# Designing a minibinder for a Dermatophilus congolensis protein

The target is a polymerase beta nucleotidyltransferase domain-containing protein from Dermatophilus congolensis.

Target sequence: MATVTQTMHQLQNPQLTSTLRDLCVEHEIALLMLHGTCVTSTTDAPRLDLAYLPAHSNIDHLRVVTAFLAILPTERLDIIALNWDDPIAAHTAFENGRPLYENEPNLFTTLRHQAAIDYAHSHWLHDFTLPTRTPYWEA

Starting binder sequence: SLKEEARRDLIEAKQRLKMARRILRRYESSPNANSPKIKKRIARAKEVIEELEKDIKKIEKFLA

A model of the two together, with the target as the first chain:
């Protein structure tokens, strides 16, 4: 069983990346990426953090997790399905994300940009306030 | 003057209304538009638009 750091190095191996691509195609995954501290840290991270975007809404998350657990050499694995309903979480994941598989060119870059826009829009709506508290038309 | 302040506020309110309407259109066009969290954002955008429309009408009446 490999550490998280050893697994990160193995993700440069063409044999493993080919197996990951085949799993993504088989399970109809549009995007697979690393995120979180395993990408940003210079020291051994506590978990290998994976995120995926299904190509269709009917994907079975448990089957996806089971498939990746079967082929990755670490048990310290955390796998999430990207959730556009949570713009803060999506933006955070993409800001520190590293793509492992894309079903079309530039999908990661496109979705990272969309996540940033969603974050900015949700923030604008949440913080909206009017400029005056005592309306001059009441005087 | 109060009228000069009202004219500035009208310009700003119209700009904010444009932004709120753009955000609403984006969320309504989303493939996830029916999810509970996106519906909450749609409802918030409509609330902001309604408040801006009310304020714009009051400012326009004051300036008339």
């Amino acid at each position: 069983m490999a550490t998280v750091t050893q697994t990160m190095h193995q993700l440069q191996n063409p044999q493993l990346t080919s197996t990951l691509r085949d799993l993504c195609v088989e399970h109809e995954i549009a995007l697979l990426m690393l995120h979180g501290t395993c990408v940003t840290s210079t020291t051994d991270a506590p978990r290998l953090d994976l995120a995926y975007l299904p190509a269709h809404s009917n994907i079975d998350h448990l089957r996806v997790v089971t498939a990746f657990l079967a082929i990755l050499p670490t048990e310290r694995l955390d796998i999430i399905a990207l959730n556009w309903d949570d713009p803060i979480a999506a933006h955070t994941a993409f800001e520190n994300g590293r793509p492992l598989y894309e079903n079309e060119p530039n999908l990661f870059t496109t979705l990272r940009h969309q996540a940033a826009i969603d974050y900015a829009h949700s923030h604008w709506l949440h913080d909206f306030t009017l400029p005056t508290r005592t309306p001059y038309w009441e005087a | 003057s109060l009228k000069e302040e009202a004219r500035r506020d009208l310009i700003e309110a119209k700009q904010r209304l444009k932004m709120a309407r753009r955000i609403l259109r984006r969320y309504e066009s989303s493939p996830n538009a029916n999810s509970p969290k996106i519906k909450k954002r749609i409802a918030r955008a409509k609330e902001v638009i309604e408040e801006l429309e009310k304020d714009i009408k009051k400012i326009e009446k004051f300036l008339a």

Every structure and binding effect described here is predicted by computation, not measured.

## Mutant 1

What does glutamine in place of Glu5, in the binder's first helix, do?

Result: Predicted binding is essentially unchanged, so the starting sequence remains the working design. Both side chains rest against the target's Tyr136, a contact that apparently needs no negative charge.

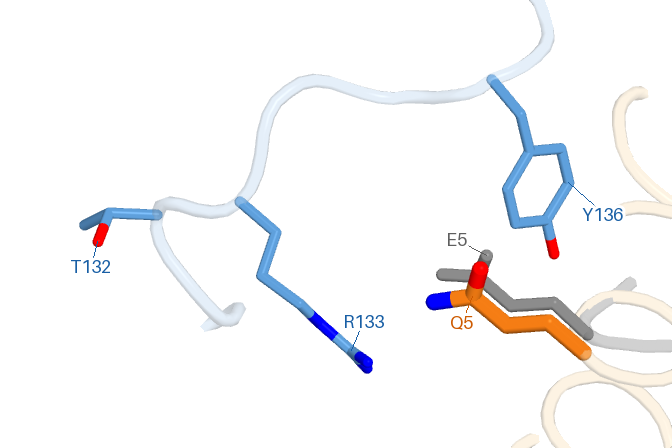
Glutamine in place of Glu5 near the target's Thr132, Arg133 and Tyr136, with the old side chain gray, the new one orange and target residues blue. In every panel, a dashed line is a polar contact in that particular model; the text goes by what most predictions agree on, which may be fewer bonds.

## Mutant 2

What follows from leucine in place of Val48 and methionine in place of Phe62, both in the second helix?

Result: A large predicted loss rules out the pair. Val48 sits against the target's Trp124 and Phe128, and Phe62 against its Tyr136, but the mutant cannot be placed reliably. Crowding at 48 or losing the ring at 62 could be responsible.

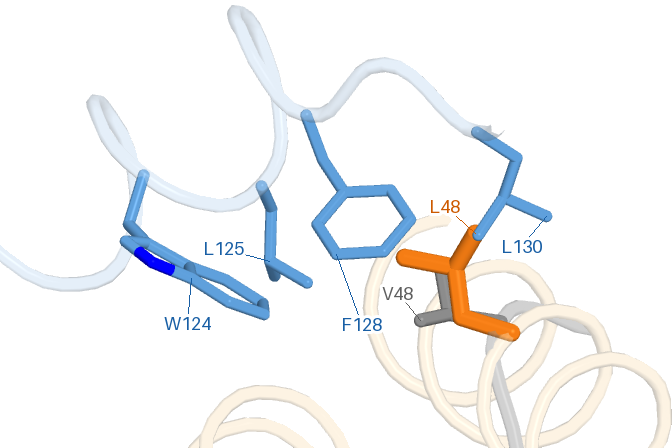
Leucine in place of Val48, with the target's Trp124, Leu125, Phe128 and Leu130.

## Mutant 3

How does the first helix take tyrosine in place of Ile23?

Result: The mutant is predicted to bind far more weakly and is dropped. Ile23 nestles among the target's His121, Trp124 and Leu125. With tyrosine the binding arrangement is uncertain, plausibly because the rigid ring does not fit there.

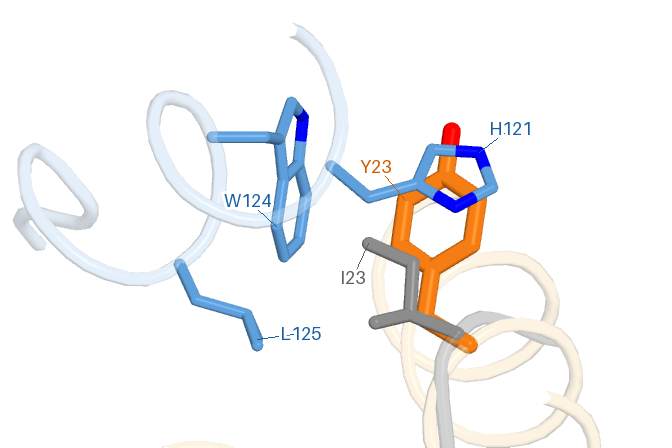
Tyrosine in place of Ile23, overlaid on the earlier pose, with the target's His121, Trp124 and Leu125.

## Mutant 4

What happens with leucine in place of Ala20, in the first helix?

Result: The predicted loss is large, and alanine stays. Its methyl group meets the target's Trp124, while the mutant yields no dependable model of the complex. The helix probably lies too close to that ring to admit a longer side chain.

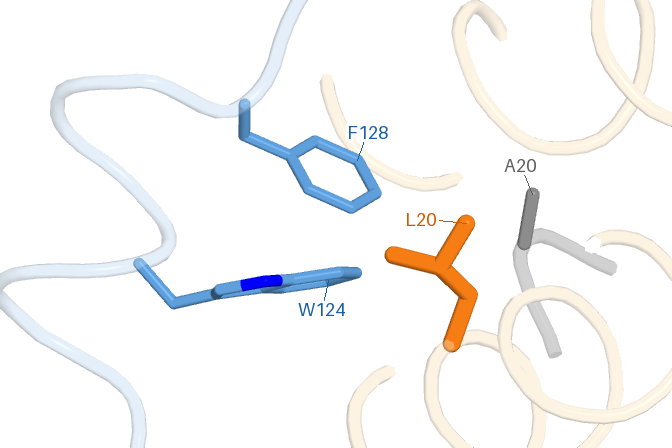
Leucine in place of Ala20, with the target's Trp124 and Phe128.

## Mutant 5

Does glutamine in place of Asn32, in the binder's loop, make a difference?

Result: Predicted binding holds level, and the working design stands. Asn32 grazes the target's Trp84 and Asp85, and glutamine only brushes Trp84. The binder's Arg26 and Arg41 add contacts with the target's Asp118, to no evident benefit.

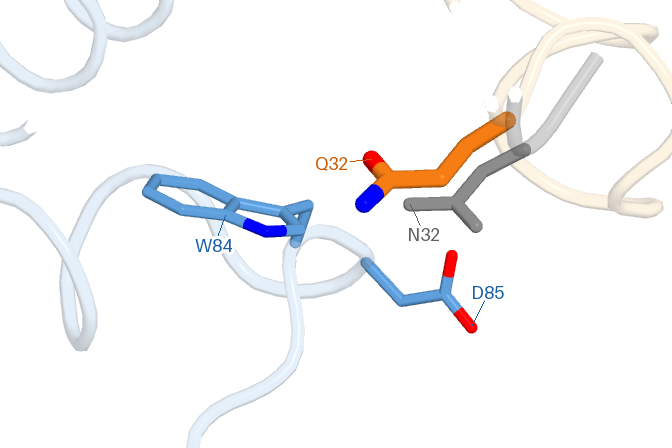
Glutamine in place of Asn32, with the target's Trp84 and Asp85.

## Mutant 6

What comes of methionine in place of Arg41 and phenylalanine in place of Asp55, both in the second helix?

Result: This mutant is predicted to bind more tightly and becomes the working design. Arg41 hydrogen-bonds to the backbone of the target's Asp85 and touches Pro87, whereas methionine leans on Ser122. Asp55 reaches only the target's Trp137, but phenylalanine also covers Leu130 and Pro131, nonpolar surface suited to a ring. The binder's Lys37 also gains a salt bridge to the target's Asp86. Neither replacement can be credited alone.

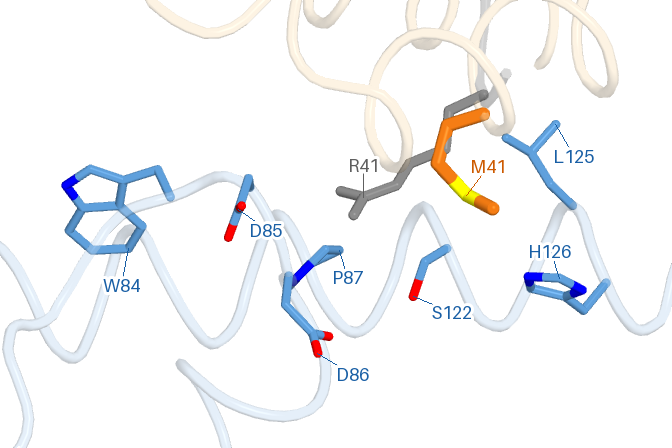
Methionine in place of Arg41, with the target's Trp84, Asp85, Asp86, Pro87, Ser122, Leu125 and His126.

## Mutant 7

How does the first helix fare with leucine in place of Arg16 and methionine in place of Ile23?

Result: Binding is predicted to weaken, so neither is kept. Arg16 lies along the target's Trp124 and Phe128 and hydrogen-bonds to the Thr129 backbone. Leucine, with no polar tip, retains only Trp124. Methionine at 23 keeps the target's His121 and Leu125 but trades Trp124 for Ser122. Either change could loosen the hold on the aromatic residues.

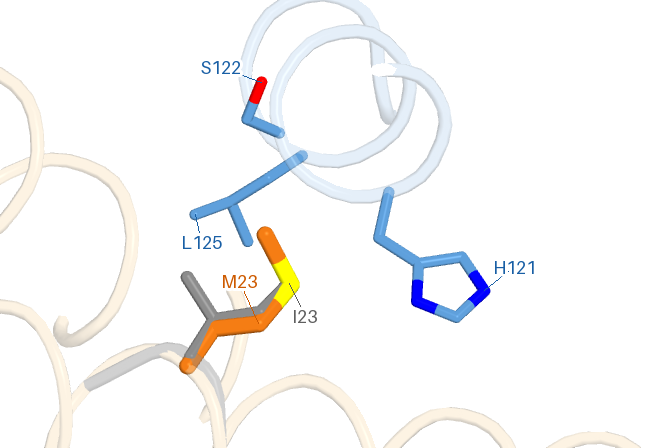
Methionine in place of Ile23, the old binder overlaid on the new pose, with the target's His121, Ser122 and Leu125.

## Mutant 8

What is the effect of tryptophan in place of Ala20 and tyrosine in place of the loop's Asn32?

Result: The pair brings a large predicted loss and is discarded. No trustworthy pose emerges. Asn32 only skims the target's Trp84 and Asp85, so the likelier cause is bulk at position 20, facing the target's Trp124, where even leucine is poorly tolerated.

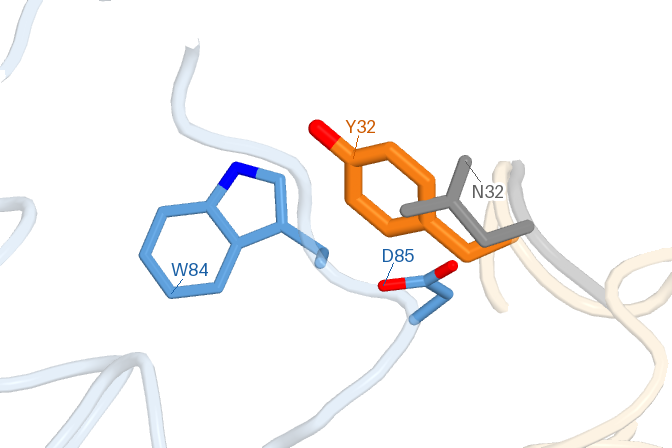
Tyrosine in place of Asn32, overlaid on the earlier pose, with the target's Trp84 and Asp85.

## Mutant 9

What do glutamate in place of Asp9, in the first helix, and methionine in place of Phe55 do?

Result: The mutant is predicted to bind more weakly and is set aside. Asp9 hydrogen-bonds to the target's Tyr136, while the longer glutamate instead pairs with Arg133 and touches Trp137. Methionine at 55 keeps the target's Pro131 but loses Leu130 and Trp137. The new salt bridge seems not to repay these losses.

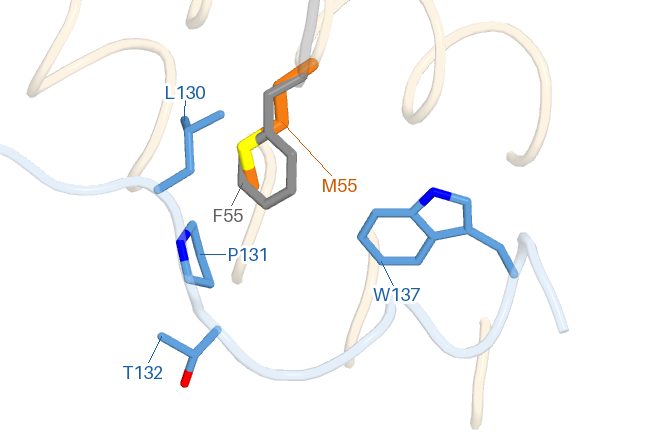
Methionine in place of Phe55, with the target's Leu130, Pro131, Thr132 and Trp137.

## Mutant 10

How does the second helix respond to histidine in place of Ile38 and aspartate in place of Ala45?

Result: Far weaker binding is predicted, and the working design stays. Ile38 touches the target's Asp85 and Ala45 its Leu125, but the mutant's position is unresolved. Burying a charge against leucine would be costly, though the histidine may contribute too.

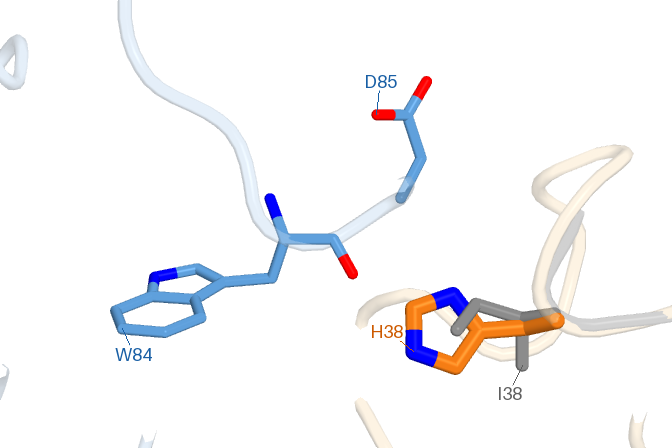
Histidine in place of Ile38, overlaid on the earlier pose, with the target's Trp84 and Asp85.

## Mutant 11

What happens with histidine in place of Met41 and glutamate in place of Phe55?

Result: There is a predicted loss, so both are left behind. Histidine touches the target's Pro87 instead of Ser122. Glutamate holds on to the target's Leu130 but gives up Pro131 and Trp137. Both make the binding face more polar, and this mutant cannot separate their effects.

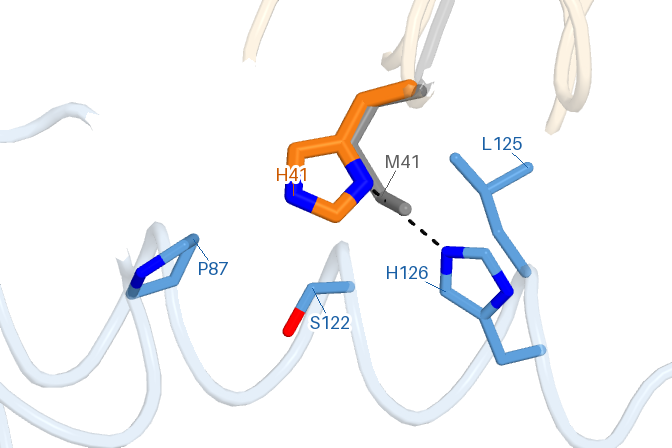
Histidine in place of Met41, with the target's Pro87, Ser122, Leu125 and His126.

## Mutant 12

What about serine in place of Ala45, together with glutamate in place of Phe55?

Result: Predicted binding is about the same, and the working design is retained. Serine makes only faint contact with the target's Leu125, where alanine sits firmly. Glutamate loses the target's Pro131 but this time keeps Trp137 alongside Leu130. A ring at 55 thus looks dispensable here, which suggests that histidine at 41 contributes to the loss in mutant 11.

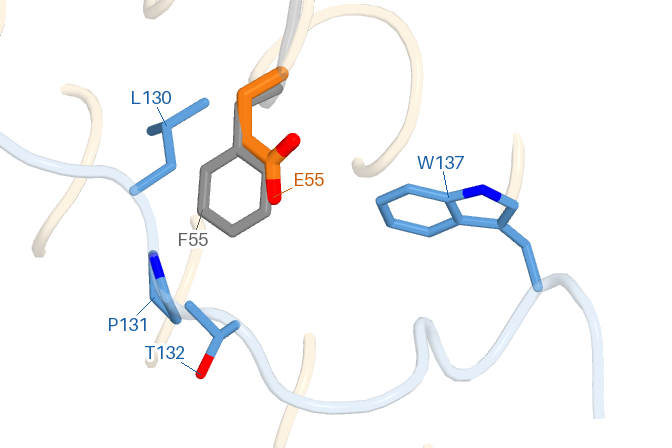
Glutamate in place of Phe55, with the target's Leu130, Pro131, Thr132 and Trp137.

## Mutant 13

What follows from leucine in place of Ile23 and lysine in place of Arg44, in the second helix?

Result: The predicted loss is large, and the pair is dropped. Ile23 fits against the target's His121, Trp124 and Leu125, while Arg44 hydrogen-bonds to the backbone of its Leu125 and Phe128. The mutant has no reliable pose. Leucine branches differently and lysine lacks arginine's forked tip, so either could spoil the fit.

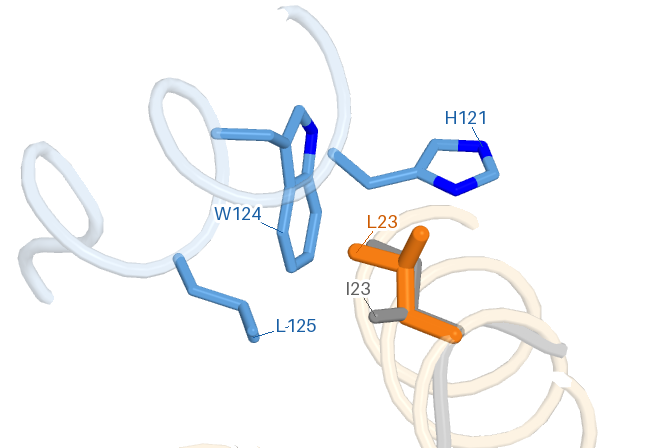
Leucine in place of Ile23, overlaid on the earlier pose, with the target's His121, Trp124 and Leu125.

## Mutant 14

What does leucine in place of Ala20 do in the current working design?

Result: It is again predicted to bind far more weakly, and alanine remains. The snug contact with the target's Trp124 gives way to an uncertain complex. Met41 and Phe55 apparently do nothing to relieve the likely crowding.

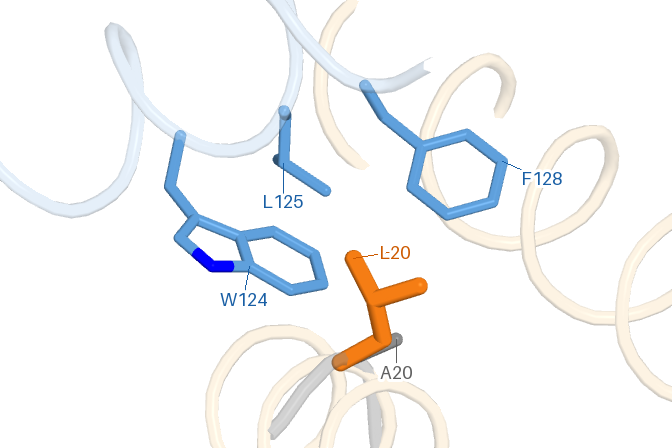
Leucine in place of Ala20, overlaid on the earlier pose, with the target's Trp124, Leu125 and Phe128.

## Mutant 15

How do isoleucine in place of Glu12 and glutamine in place of Arg16, both in the first helix, fare?

Result: A predicted gain makes this the working design. Neither residue at 12 touches the target consistently. Glutamine at 16 preserves arginine's packing against the target's Trp124 and Phe128, though the hydrogen bond to the Thr129 backbone is absent from this model. These contacts do not explain the gain or show which replacement supplies it.

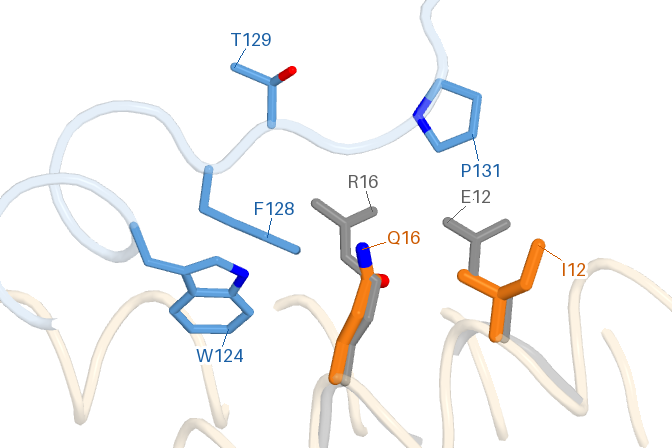
Glutamine in place of Arg16 and isoleucine in place of Glu12, with the target's Trp124, Phe128, Thr129 and Pro131.

## Mutant 16

What does phenylalanine in place of Lys37, early in the second helix, do?

Result: Tighter binding is predicted, and the replacement joins the working design. Lysine forms a salt bridge with the target's Asp86. Phenylalanine instead lies against Asp85, Pro87 and Asp118, and its backbone hydrogen-bonds to Asp85. The binder's Pro36 and Val48 also pick up the target's Asp85 and Leu125, respectively. Broad packing appears to be worth more here than a charge pair.

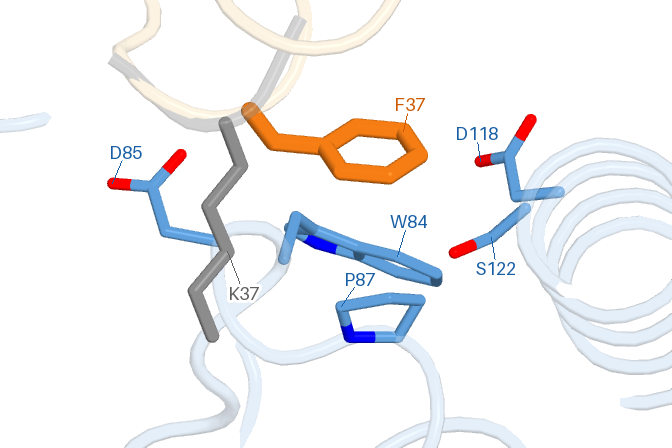
Phenylalanine in place of Lys37, the old binder overlaid on the new pose, with the target's Trp84, Asp85, Pro87, Asp118 and Ser122.

## Mutant 17

What comes of leucine in place of Ile23 with glutamine in place of Phe55?

Result: The mutant is predicted to bind far more weakly and is not adopted. Leucine touches the same target residues as isoleucine, while glutamine keeps the target's Leu130 and Trp137 but loses Pro131 and Thr132. The binder's Asp9 and Ile12 also leave Pro131, and its Gln16 loses a hydrogen bond that the working design now makes to the target's Thr129 backbone. New salt bridges to the target's Arg133 do not compensate. Leucine at 23, shared with mutant 13, is a suspect, though its own contacts reveal no cause.

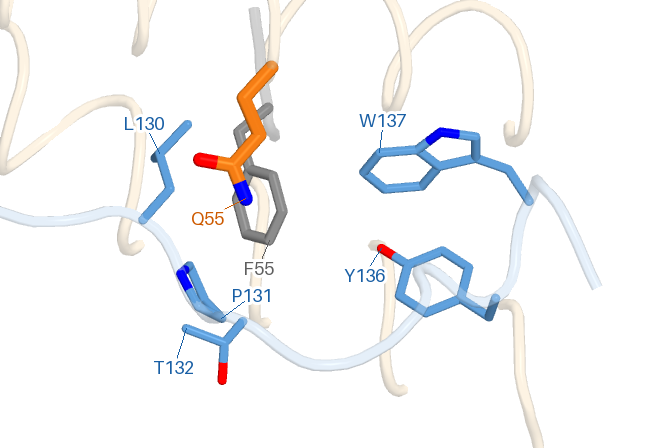
Glutamine in place of Phe55, with the target's Leu130, Pro131, Thr132, Tyr136 and Trp137.

## Mutant 18

What happens with valine in place of Tyr27, in the first helix, and leucine in place of Phe37?

Result: A predicted loss leaves the working design as it is. Tyr27 both touches and hydrogen-bonds to the target's Asp118 and His121, whereas the short, nonpolar valine makes no lasting contact. Leucine at 37 keeps the target's Pro87 but loses Asp85 and Asp118. Either missing ring could account for the loss.

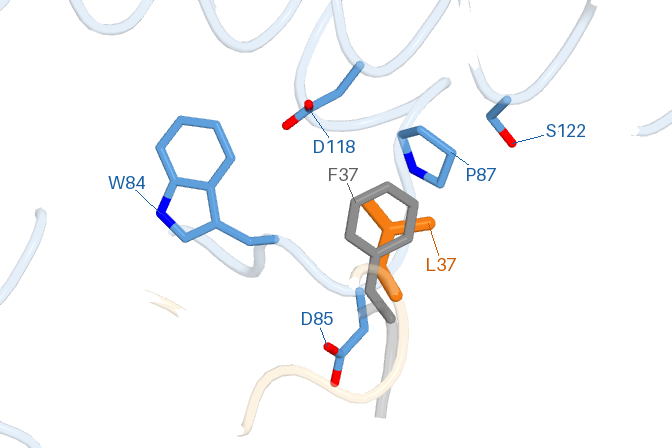
Leucine in place of Phe37, with the target's Trp84, Asp85, Pro87, Asp118 and Ser122.

## What this target wants from a binder

The best design is mutant 16, carrying Ile12, Gln16, Phe37, Met41 and Phe55. It is predicted to bind far more tightly than the starting design, with a confidently modelled interface.

Final binder sequence: SLKEEARRDLIIAKQQLKMARRILRRYESSPNANSPFIKKMIARAKEVIEELEKFIKKIEKFLA

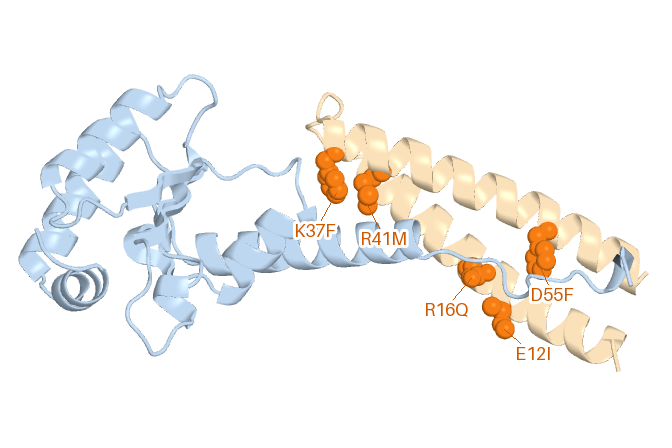
The final complex, with the target pale blue, the binder pale orange and side chains that differ from the start as orange spheres.

The predictions favor a close, largely nonpolar fit around the target's His121, Trp124, Leu125 and Phe128. On the binder, that means tiny Ala20, beta-branched Ile23, compact Val48 and a small uncharged residue at 45, with Met41 alongside. The binder's Gln16 and Arg44 add polar tips that bond to the target's backbone.

Near the binder's loop, the predictions favor rings: Phe37 against the target's Asp85, Pro87 and Asp118, and Tyr27 bonding to its Asp118 and His121. At the other end, the binder's Asp9, Phe55, Ile59 and Phe62 engage the target's stretch from Leu130 to Trp137, although 55 can accept glutamate in one combination. Binder positions 5 and 32 tolerate glutamine.

The predictions argue most clearly against enlarging position 20 or replacing Ile23. Paired replacements also caution against a charge at 45, histidine at 41 and leucine at 48. Added salt bridges are no assurance of a predicted gain, particularly when packing is lost to make them.